Mutating a minibinder against a thioesterase

Target, a thioesterase from Pseudomonadota (possibly one domain of it): MTAVSKDRHLVYTCHLPIRWGDMDAYGHVNNAMYFRYMEEARVQMVADWGAADIAAQHEGPVVITAGCTFLKSVVYPNNMRIDCYVGEPGRSSIMSYYELYASSDPEHMVCEGYAKIVWVDHREARSIAIPEKILETIVKRKV

Starting minibinder: SIPFTVTLSDGSRYPAVAQTWRDPDGWVNVLIQVQLSENLLFMHHKKSRLPPGRSFTLDEIKEIAREAVEAELARRAN

Here is the predicted structure of the unmutated complex.
Amino acid sequence: MTAVSKDRHLVYTCHLPIRWGDMDAYGHVNNAMYFRYMEEARVQMVADWGAADIAAQHEGPVVITAGCTFLKSVVYPNNMRIDCYVGEPGRSSIMSYYELYASSDPEHMVCEGYAKIVWVDHREARSIAIPEKILETIVKRKV
Amino acid sequence: SIPFTVTLSDGSRYPAVAQTWRDPDGWVNVLIQVQLSENLLFMHHKKSRLPPGRSFTLDEIKEIAREAVEAELARRAN
């Protein structure tokens, strides 16, 4: 067991259908689509915390960096399971991590990614502390 | 998109492309795609608050890519 695995906690699982239109000319899910699947899972996870960034709010979470690495091709028809993890929160930020699995081969990860989420004041363009209510909710979601 | 080469601290080189844009709310974005091997594609996205009219320079994009790729390779080695 590594320190990294102890520092990451599963908090959300997202299921998405793979669509025919997601295929590229070579017959596999377009690489750009994996980034979109990860984004959708993140949006759902953040919404589950009660932290959805709605246009009427002056403060909220922003993703300042994100990345992903493609490990294995996926073909239609299929479904994607995205397991969403978080690391230890900082004052204003939290790292999130994503493991993507296709239903056709659920034991082998097809893509993995990350995103750094920062709470900001949109008017002042400055980071702010993660709201206490959000931190409490994240703790309740740990599996 | 802007093609370039990511050159790591150890001299390793990887082909890459970048795209940049500015969101309506003022965030400037860069999306970098790096071919780490024939079967391993890495994507990295960063956004930043930059002054009006400013975007990431090619040198800034190369440095962002180098740091991201080095971090990803280090993570994968564990």
């Amino acid at each position: 067991m590594t320190a990294v695995s102890k520092d990451r906690h599963l908090v959300y699982t997202c299921h998405l259908p793979i669509r025919w239109g997601d295929m590229d000319a070579y017959g596999h899910v377009n690489n750009a689509m994996y980034f979109r699947y990860m984004e959708e899972a993140r949006v759902q996870m953040v919404a589950d915390w009660g932290a959805a960034d709605i246009a009427a709010q002056h403060e909220g979470p922003v993703v300042i960096t994100a990345g992903c690495t493609f490990l294995k091709s996926v073909v239609y028809p299929n479904n994607m399971r995205i397991d969403c993890y978080v690391g230890e929160p900082g004052r204003s930020s939290i790292m999130s991590y994503y493991e993507l699995y296709a239903s056709s081969d659920p034991e082998h990860m097809v893509c993995e990614g990350y995103a750094k989420i920062v709470w900001v004041d949109h008017r002042e363009a400055r980071s702010i502390a993660i709201p206490e209510k959000i931190l409490e909710t994240i703790v309740k979601r740990k599996v | 998109s802007i093609p370039f080469t990511v050159t790591l601290s150890d001299g390793s080189r990887y082909p890459a492309v970048a795209q940049t844009w500015r969101d309506p709310d003022g965030w400037v974005n860069v999306l970098i795609q790096v071919q780490l091997s024939e079967n391993l594609l890495f994507m990295h996205h960063k956004k930043s608050r930059l002054p009006p009219g400013r975007s990431f320079t090619l040198d800034e994009i190369k440095e962002i890519a180098r740091e991201a790729v080095e971090a990803e390779l280090a993570r994968r080695a564990n």

All structures and binding changes described here are computational predictions, not experimental observations.

1. Problem: What happens when the binder changes from H to Y at position 45 and R to H at position 76? Solution: Predicted binding is about level with the starting design, which remains the baseline, the best design so far. On the binder's fourth strand, Y45 keeps histidine's contacts with target F35 and A66, including a backbone hydrogen bond to A66. On the binder's helix, H76 replaces a salt bridge to target E112 with a hydrogen bond, so both mutations preserve the existing partners.

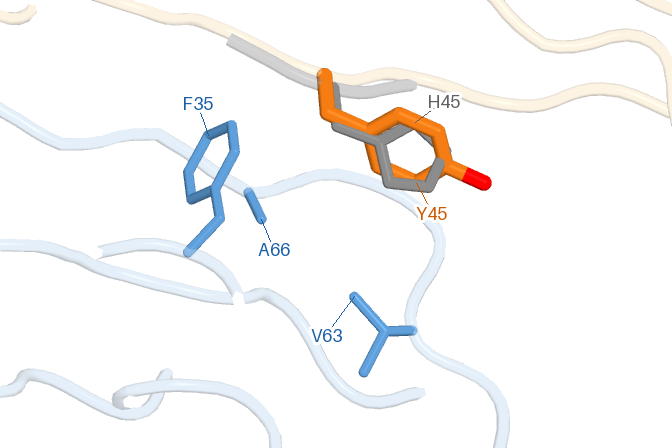
H to Y at position 45 with target F35, V63 and A66; close-ups show old side chains in gray, new ones in orange and target residues in blue. Throughout, dashed lines are the polar contacts of just the one model drawn; the text counts only contacts that most of the models share.

2. Problem: How does the binder fare with M to V at position 43 and K to Y at position 47? Solution: The predicted loss is large. In the baseline, M43 touches target F35, C68 and F70, K47 touches I64, and their backbones hydrogen-bond to C68 and I64 respectively. The variant cannot be placed reliably on the target, so there are no new contacts to explain the loss.

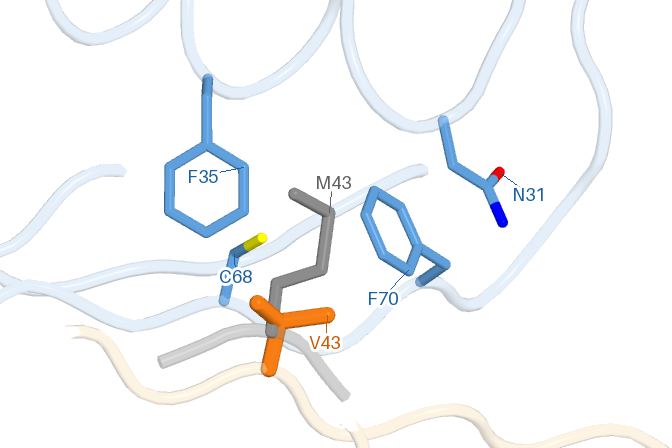
M to V at position 43, with target N31, F35, C68 and F70.

3. Problem: What follows from L to F at both positions 31 and 41? Solution: This variant is expected to be a stronger binder and becomes the baseline. On the binder's third strand, L31 has no consistent partner, whereas F31 reaches target F35. F41 keeps leucine's contacts with target N31 and F70, and binder M43 trades F70 for A32. The larger rings plausibly fit well beside the target's aromatic residues, though their contributions cannot be separated.

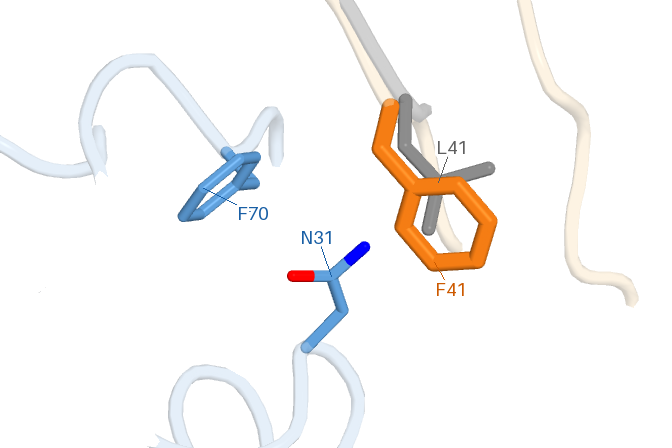
L to F at position 41, with target N31 and F70.

4. Problem: What is the effect of R to M at position 49 and N to Q at position 78? Solution: Predicted binding hardly moves, and the baseline stays. Binder R49, in a loop, only grazes target H122 and A125, and M49 makes no lasting contact. Neither residue at position 78, the chain's end, engages the target, so there seems little to gain or lose.

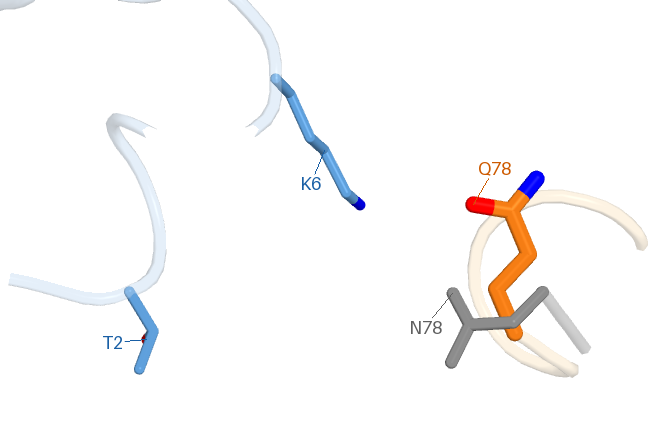
N to Q at position 78, with target T2 and K6.

5. Problem: What comes of L to E at position 40 and M to F at position 43? Solution: A much weaker binder is expected. E40 gives up leucine's contact with target T69. M43 nestles among target N31, A32, F35 and C68, but F43 lies against F70 and bonds to its backbone instead of that of C68, suggesting that the strand has slipped. Binder H44, K46 and R76 also lose contacts with target Y114, T65 and E112 respectively.

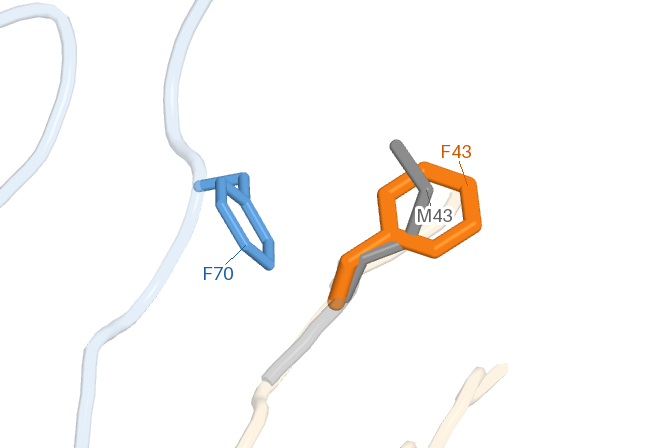
M to F at position 43 with target F70, the old binder overlaid on the new pose.

6. Problem: How do F to Y at position 41 and M to L at position 43 affect binding? Solution: They bring a large predicted loss. Both backbone hydrogen bonds survive, but Y41 no longer touches target N31, and L43 keeps F35 and C68 while losing N31 and A32. The added hydroxyl and the shorter, branched leucine may each fit less well against the target helix bearing N31 and A32.

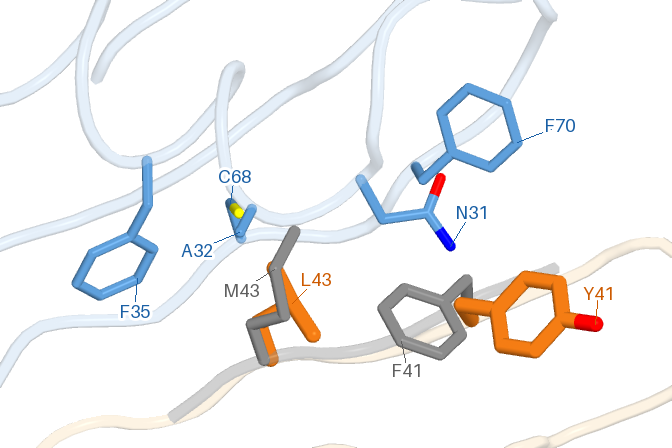
M to L at position 43 and F to Y at position 41, with target N31, A32, F35, C68 and F70.

7. Problem: What happens with L to Q at position 40 and R to E at position 49? Solution: This variant is expected to be a far weaker binder. Q40 leaves target T69 and merely brushes F70 and L71, E49 rests against A125, and binder R76 loses its salt bridge to E112. As in variant 5, a polar residue replaces L40, hinting that a nonpolar side chain matters here, although the charge reversal at 49 could contribute.

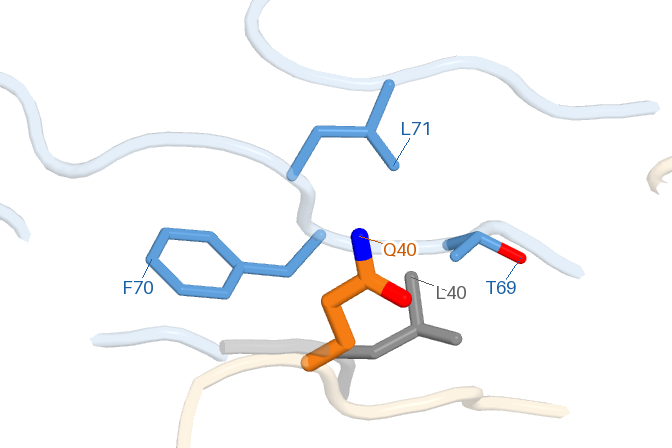
L to Q at position 40, with target T69, F70 and L71.

8. Problem: What results from H to V at position 44 and R to M at position 75? Solution: The result is a predicted loss. Binder H44 lies against target Y114 and hydrogen-bonds to it, whereas V44 reaches only G67, and binder K46 loses T65. R75 has no stable partner in this baseline, and M75 touches target T2 and A3. Those new contacts apparently do not make up for what is lost.

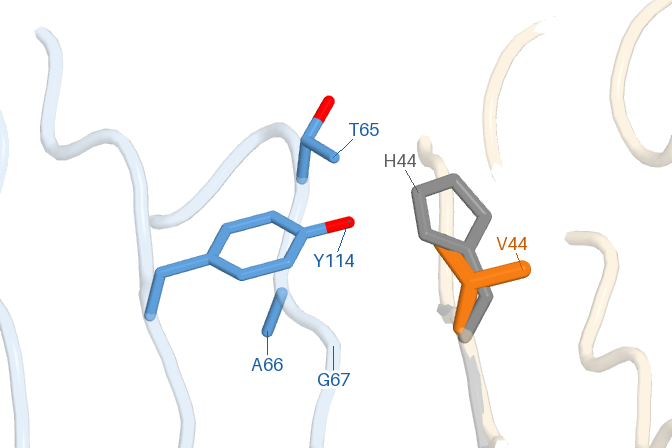
H to V at position 44, with target T65, A66, G67 and Y114.

9. Problem: How does the design respond to W to F at position 27 and F to L at position 41? Solution: It is expected to be a weaker binder. F27, on the third strand, still meets target V62, and L41 still meets N31 and F70, but binder M43 loses A32. Smaller side chains may cover the same partners less fully. The result fits a role for F41 in variant 3, without isolating it.

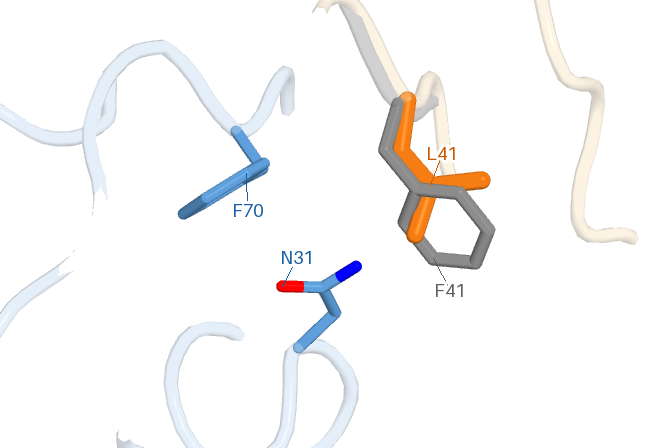
F to L at position 41, with target N31 and F70.

10. Problem: What do H to Y at position 44 and R to H at position 49 do? Solution: Predicted binding is essentially unchanged, so neither mutation is kept. Y44 loses histidine's hydrogen bond to target Y114 but stays against that ring and adds T65, perhaps an even trade. H49 settles against target A125, which arginine only skims.

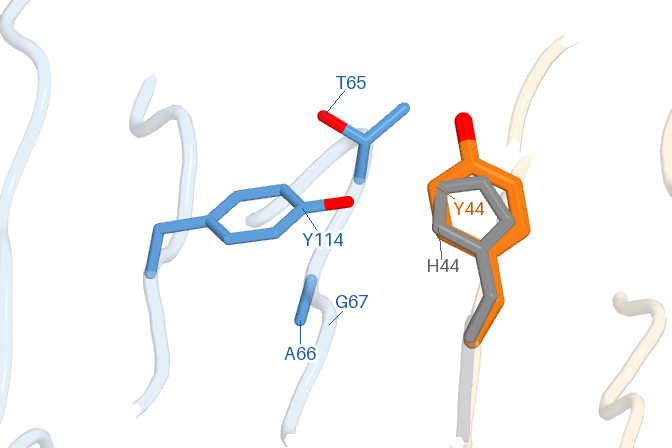
H to Y at position 44, with target T65, A66, G67 and Y114.

11. Problem: What if H to Y at position 44 comes with H to Q at position 45? Solution: The pair gives a predicted gain and joins F31 and F41 in the baseline. Y44 now spans target T65, A66 and Y114, Q45 retains the F35 contact and backbone bond to A66, and binder W27 gains I64. Since Y44 brings no gain in variant 10, flexible glutamine may help the neighboring ring settle, but Q45 is not tested alone.

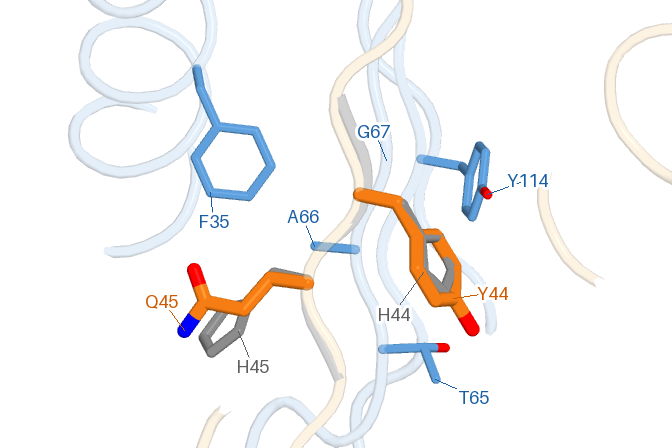
H to Y at position 44 and H to Q at position 45, with target F35, T65, A66, G67 and Y114.

12. Problem: What follows from M to V at position 43 and E to Y at position 72? Solution: Predicted binding falls sharply. V43 holds target F35 and C68 but seems too short to reach N31 and A32. On the binder's helix, Y72 touches target T69 without glutamate's hydrogen bond to it. Removing the negative charge near target E112 should ease repulsion, but any benefit is outweighed.

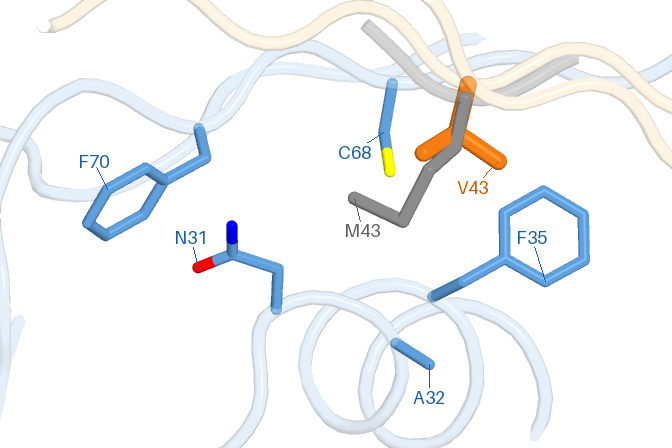
M to V at position 43, with target N31, A32, F35, C68 and F70.

13. Problem: How does the binder fare with F to S at position 41 and K to F at position 47? Solution: There is a large predicted loss. S41 hydrogen-bonds to target N31 and keeps the backbone bond to F70, but the ring's packing against both is gone. F47 adds contacts with target V63 and I64. Serine's hydrogen bond is probably a poor substitute for a ring, though F47 may share responsibility.

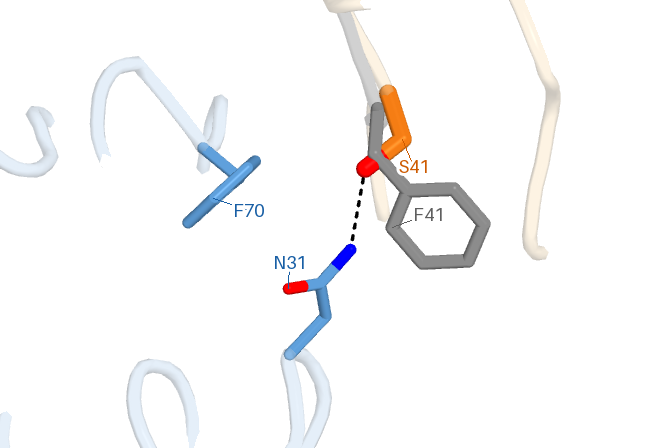
F to S at position 41, with target N31 and F70.

14. Problem: What is the effect of Q to R at position 45 and R to F at position 76? Solution: No clear change is predicted, and the baseline stands. R45 keeps target F35 and A66 and adds a hydrogen bond to the V63 backbone, but approaches the like-charged target R42. F76 exchanges the E112 salt bridge for contacts with target M1, T69 and L71. These gains and costs may cancel.

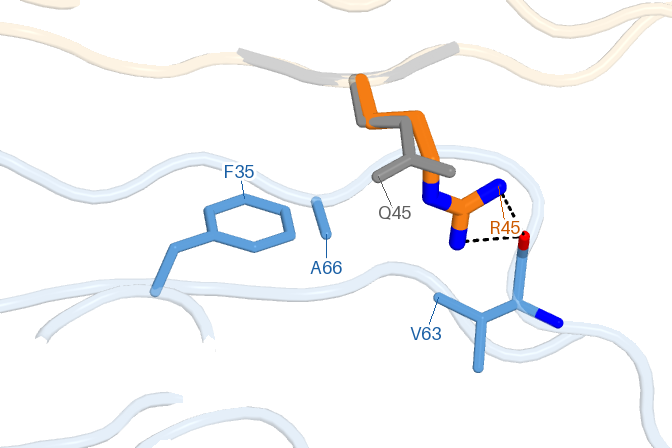
Q to R at position 45, with target F35, V63 and A66.

15. Problem: What comes of M to Q at position 43 and Y to V at position 44? Solution: The variant is expected to be a much weaker binder. Q43 keeps target F35 and C68 and hydrogen-bonds to the N31 backbone, but loses methionine's packing with N31 and A32. A polar amide may suit this largely nonpolar spot poorly. V44 trades target T65, A66 and Y114 for G67, and binder K46 loses T65, as in variant 8.

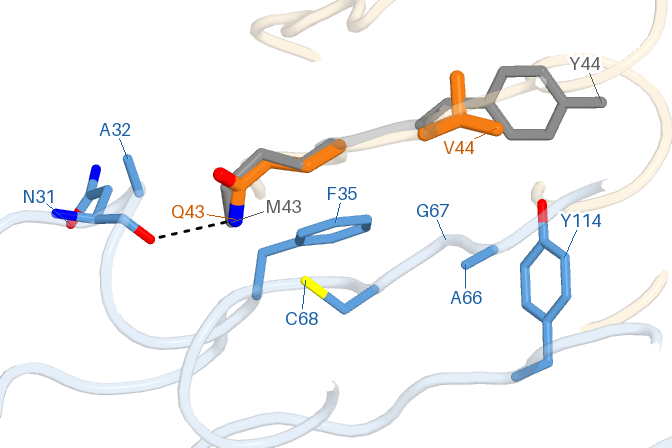
M to Q at position 43 and Y to V at position 44, with target N31, A32, F35, A66, G67, C68 and Y114.

16. Problem: What happens with S to K at position 12 and Q to T at position 45? Solution: A weaker binder is expected. Position 12, on the binder's second strand, has no regular target contact either way. T45 touches target F35 and A66 and keeps the backbone bond, but binder M43 loses A32. Threonine's branching close to the backbone may disturb the fit, although an indirect effect of K12 remains possible.

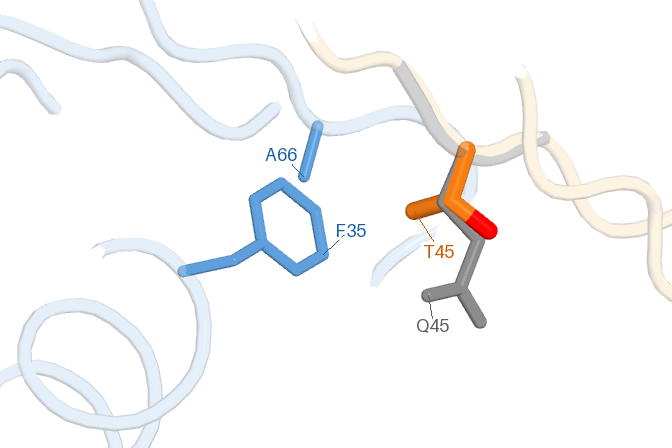
Q to T at position 45, with target F35 and A66.

17. Problem: How do M to F at position 43 and R to Q at position 75 affect binding? Solution: They produce a predicted loss. Unlike in variant 5, F43 retains all of methionine's partners, so its contacts do not explain the decline. Binder R75 forms a salt bridge with target E112 in this baseline, while Q75 only brushes target M1 and R8. The lost charge pair or the rigid ring could be responsible.

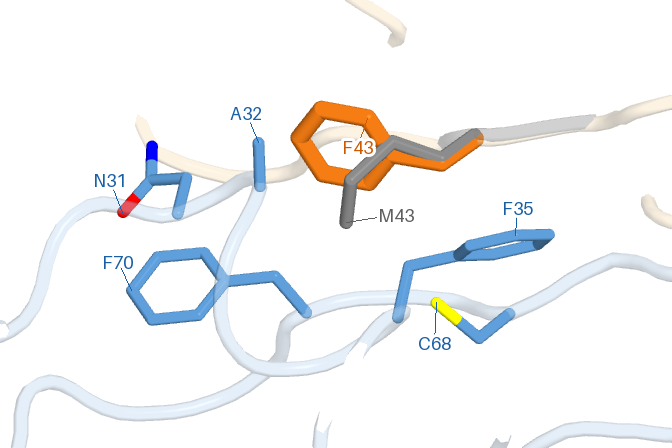
M to F at position 43, with target N31, A32, F35, C68 and F70.

The best design is variant 11, which carries L to F at positions 31 and 41, H to Y at position 44 and H to Q at position 45. It has a confidently modelled interface and is expected to be a much stronger binder than the starting design.

Final sequence: SIPFTVTLSDGSRYPAVAQTWRDPDGWVNVFIQVQLSENLFFMYQKKSRLPPGRSFTLDEIKEIAREAVEAELARRAN

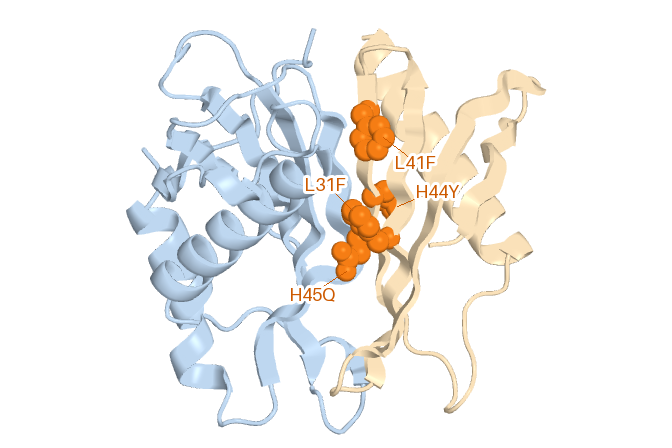
The final complex, with the target in pale blue, the binder in pale orange and side chains that differ from the start as orange spheres.

For this target, the predictions favor a binder strand whose backbone at positions 41, 43, 45 and 47 pairs with target F70, C68, A66 and I64. On one face, they favor phenylalanine at 41 against target N31 and F70, and long, flexible, nonpolar methionine at 43 among N31, A32, F35 and C68. Glutamine or arginine at 45 lies beside target F35, as does binder F31. On the other face, they favor leucine at 40 against target T69 and a ring at 44 that reaches Y114, preferably tyrosine alongside Q45.

Around this core, binder W27 covers target V62 and I64, E72 hydrogen-bonds to T69, and R75 and R76 pair with E112, though position 76 tolerates other residues. The predictions disfavor replacing M43 or F41, polar residues at 40, valine at 44, threonine at 45 and aromatics at 47. Each of these cautions rests on paired mutations, and is best supported where the loss recurs with different partners.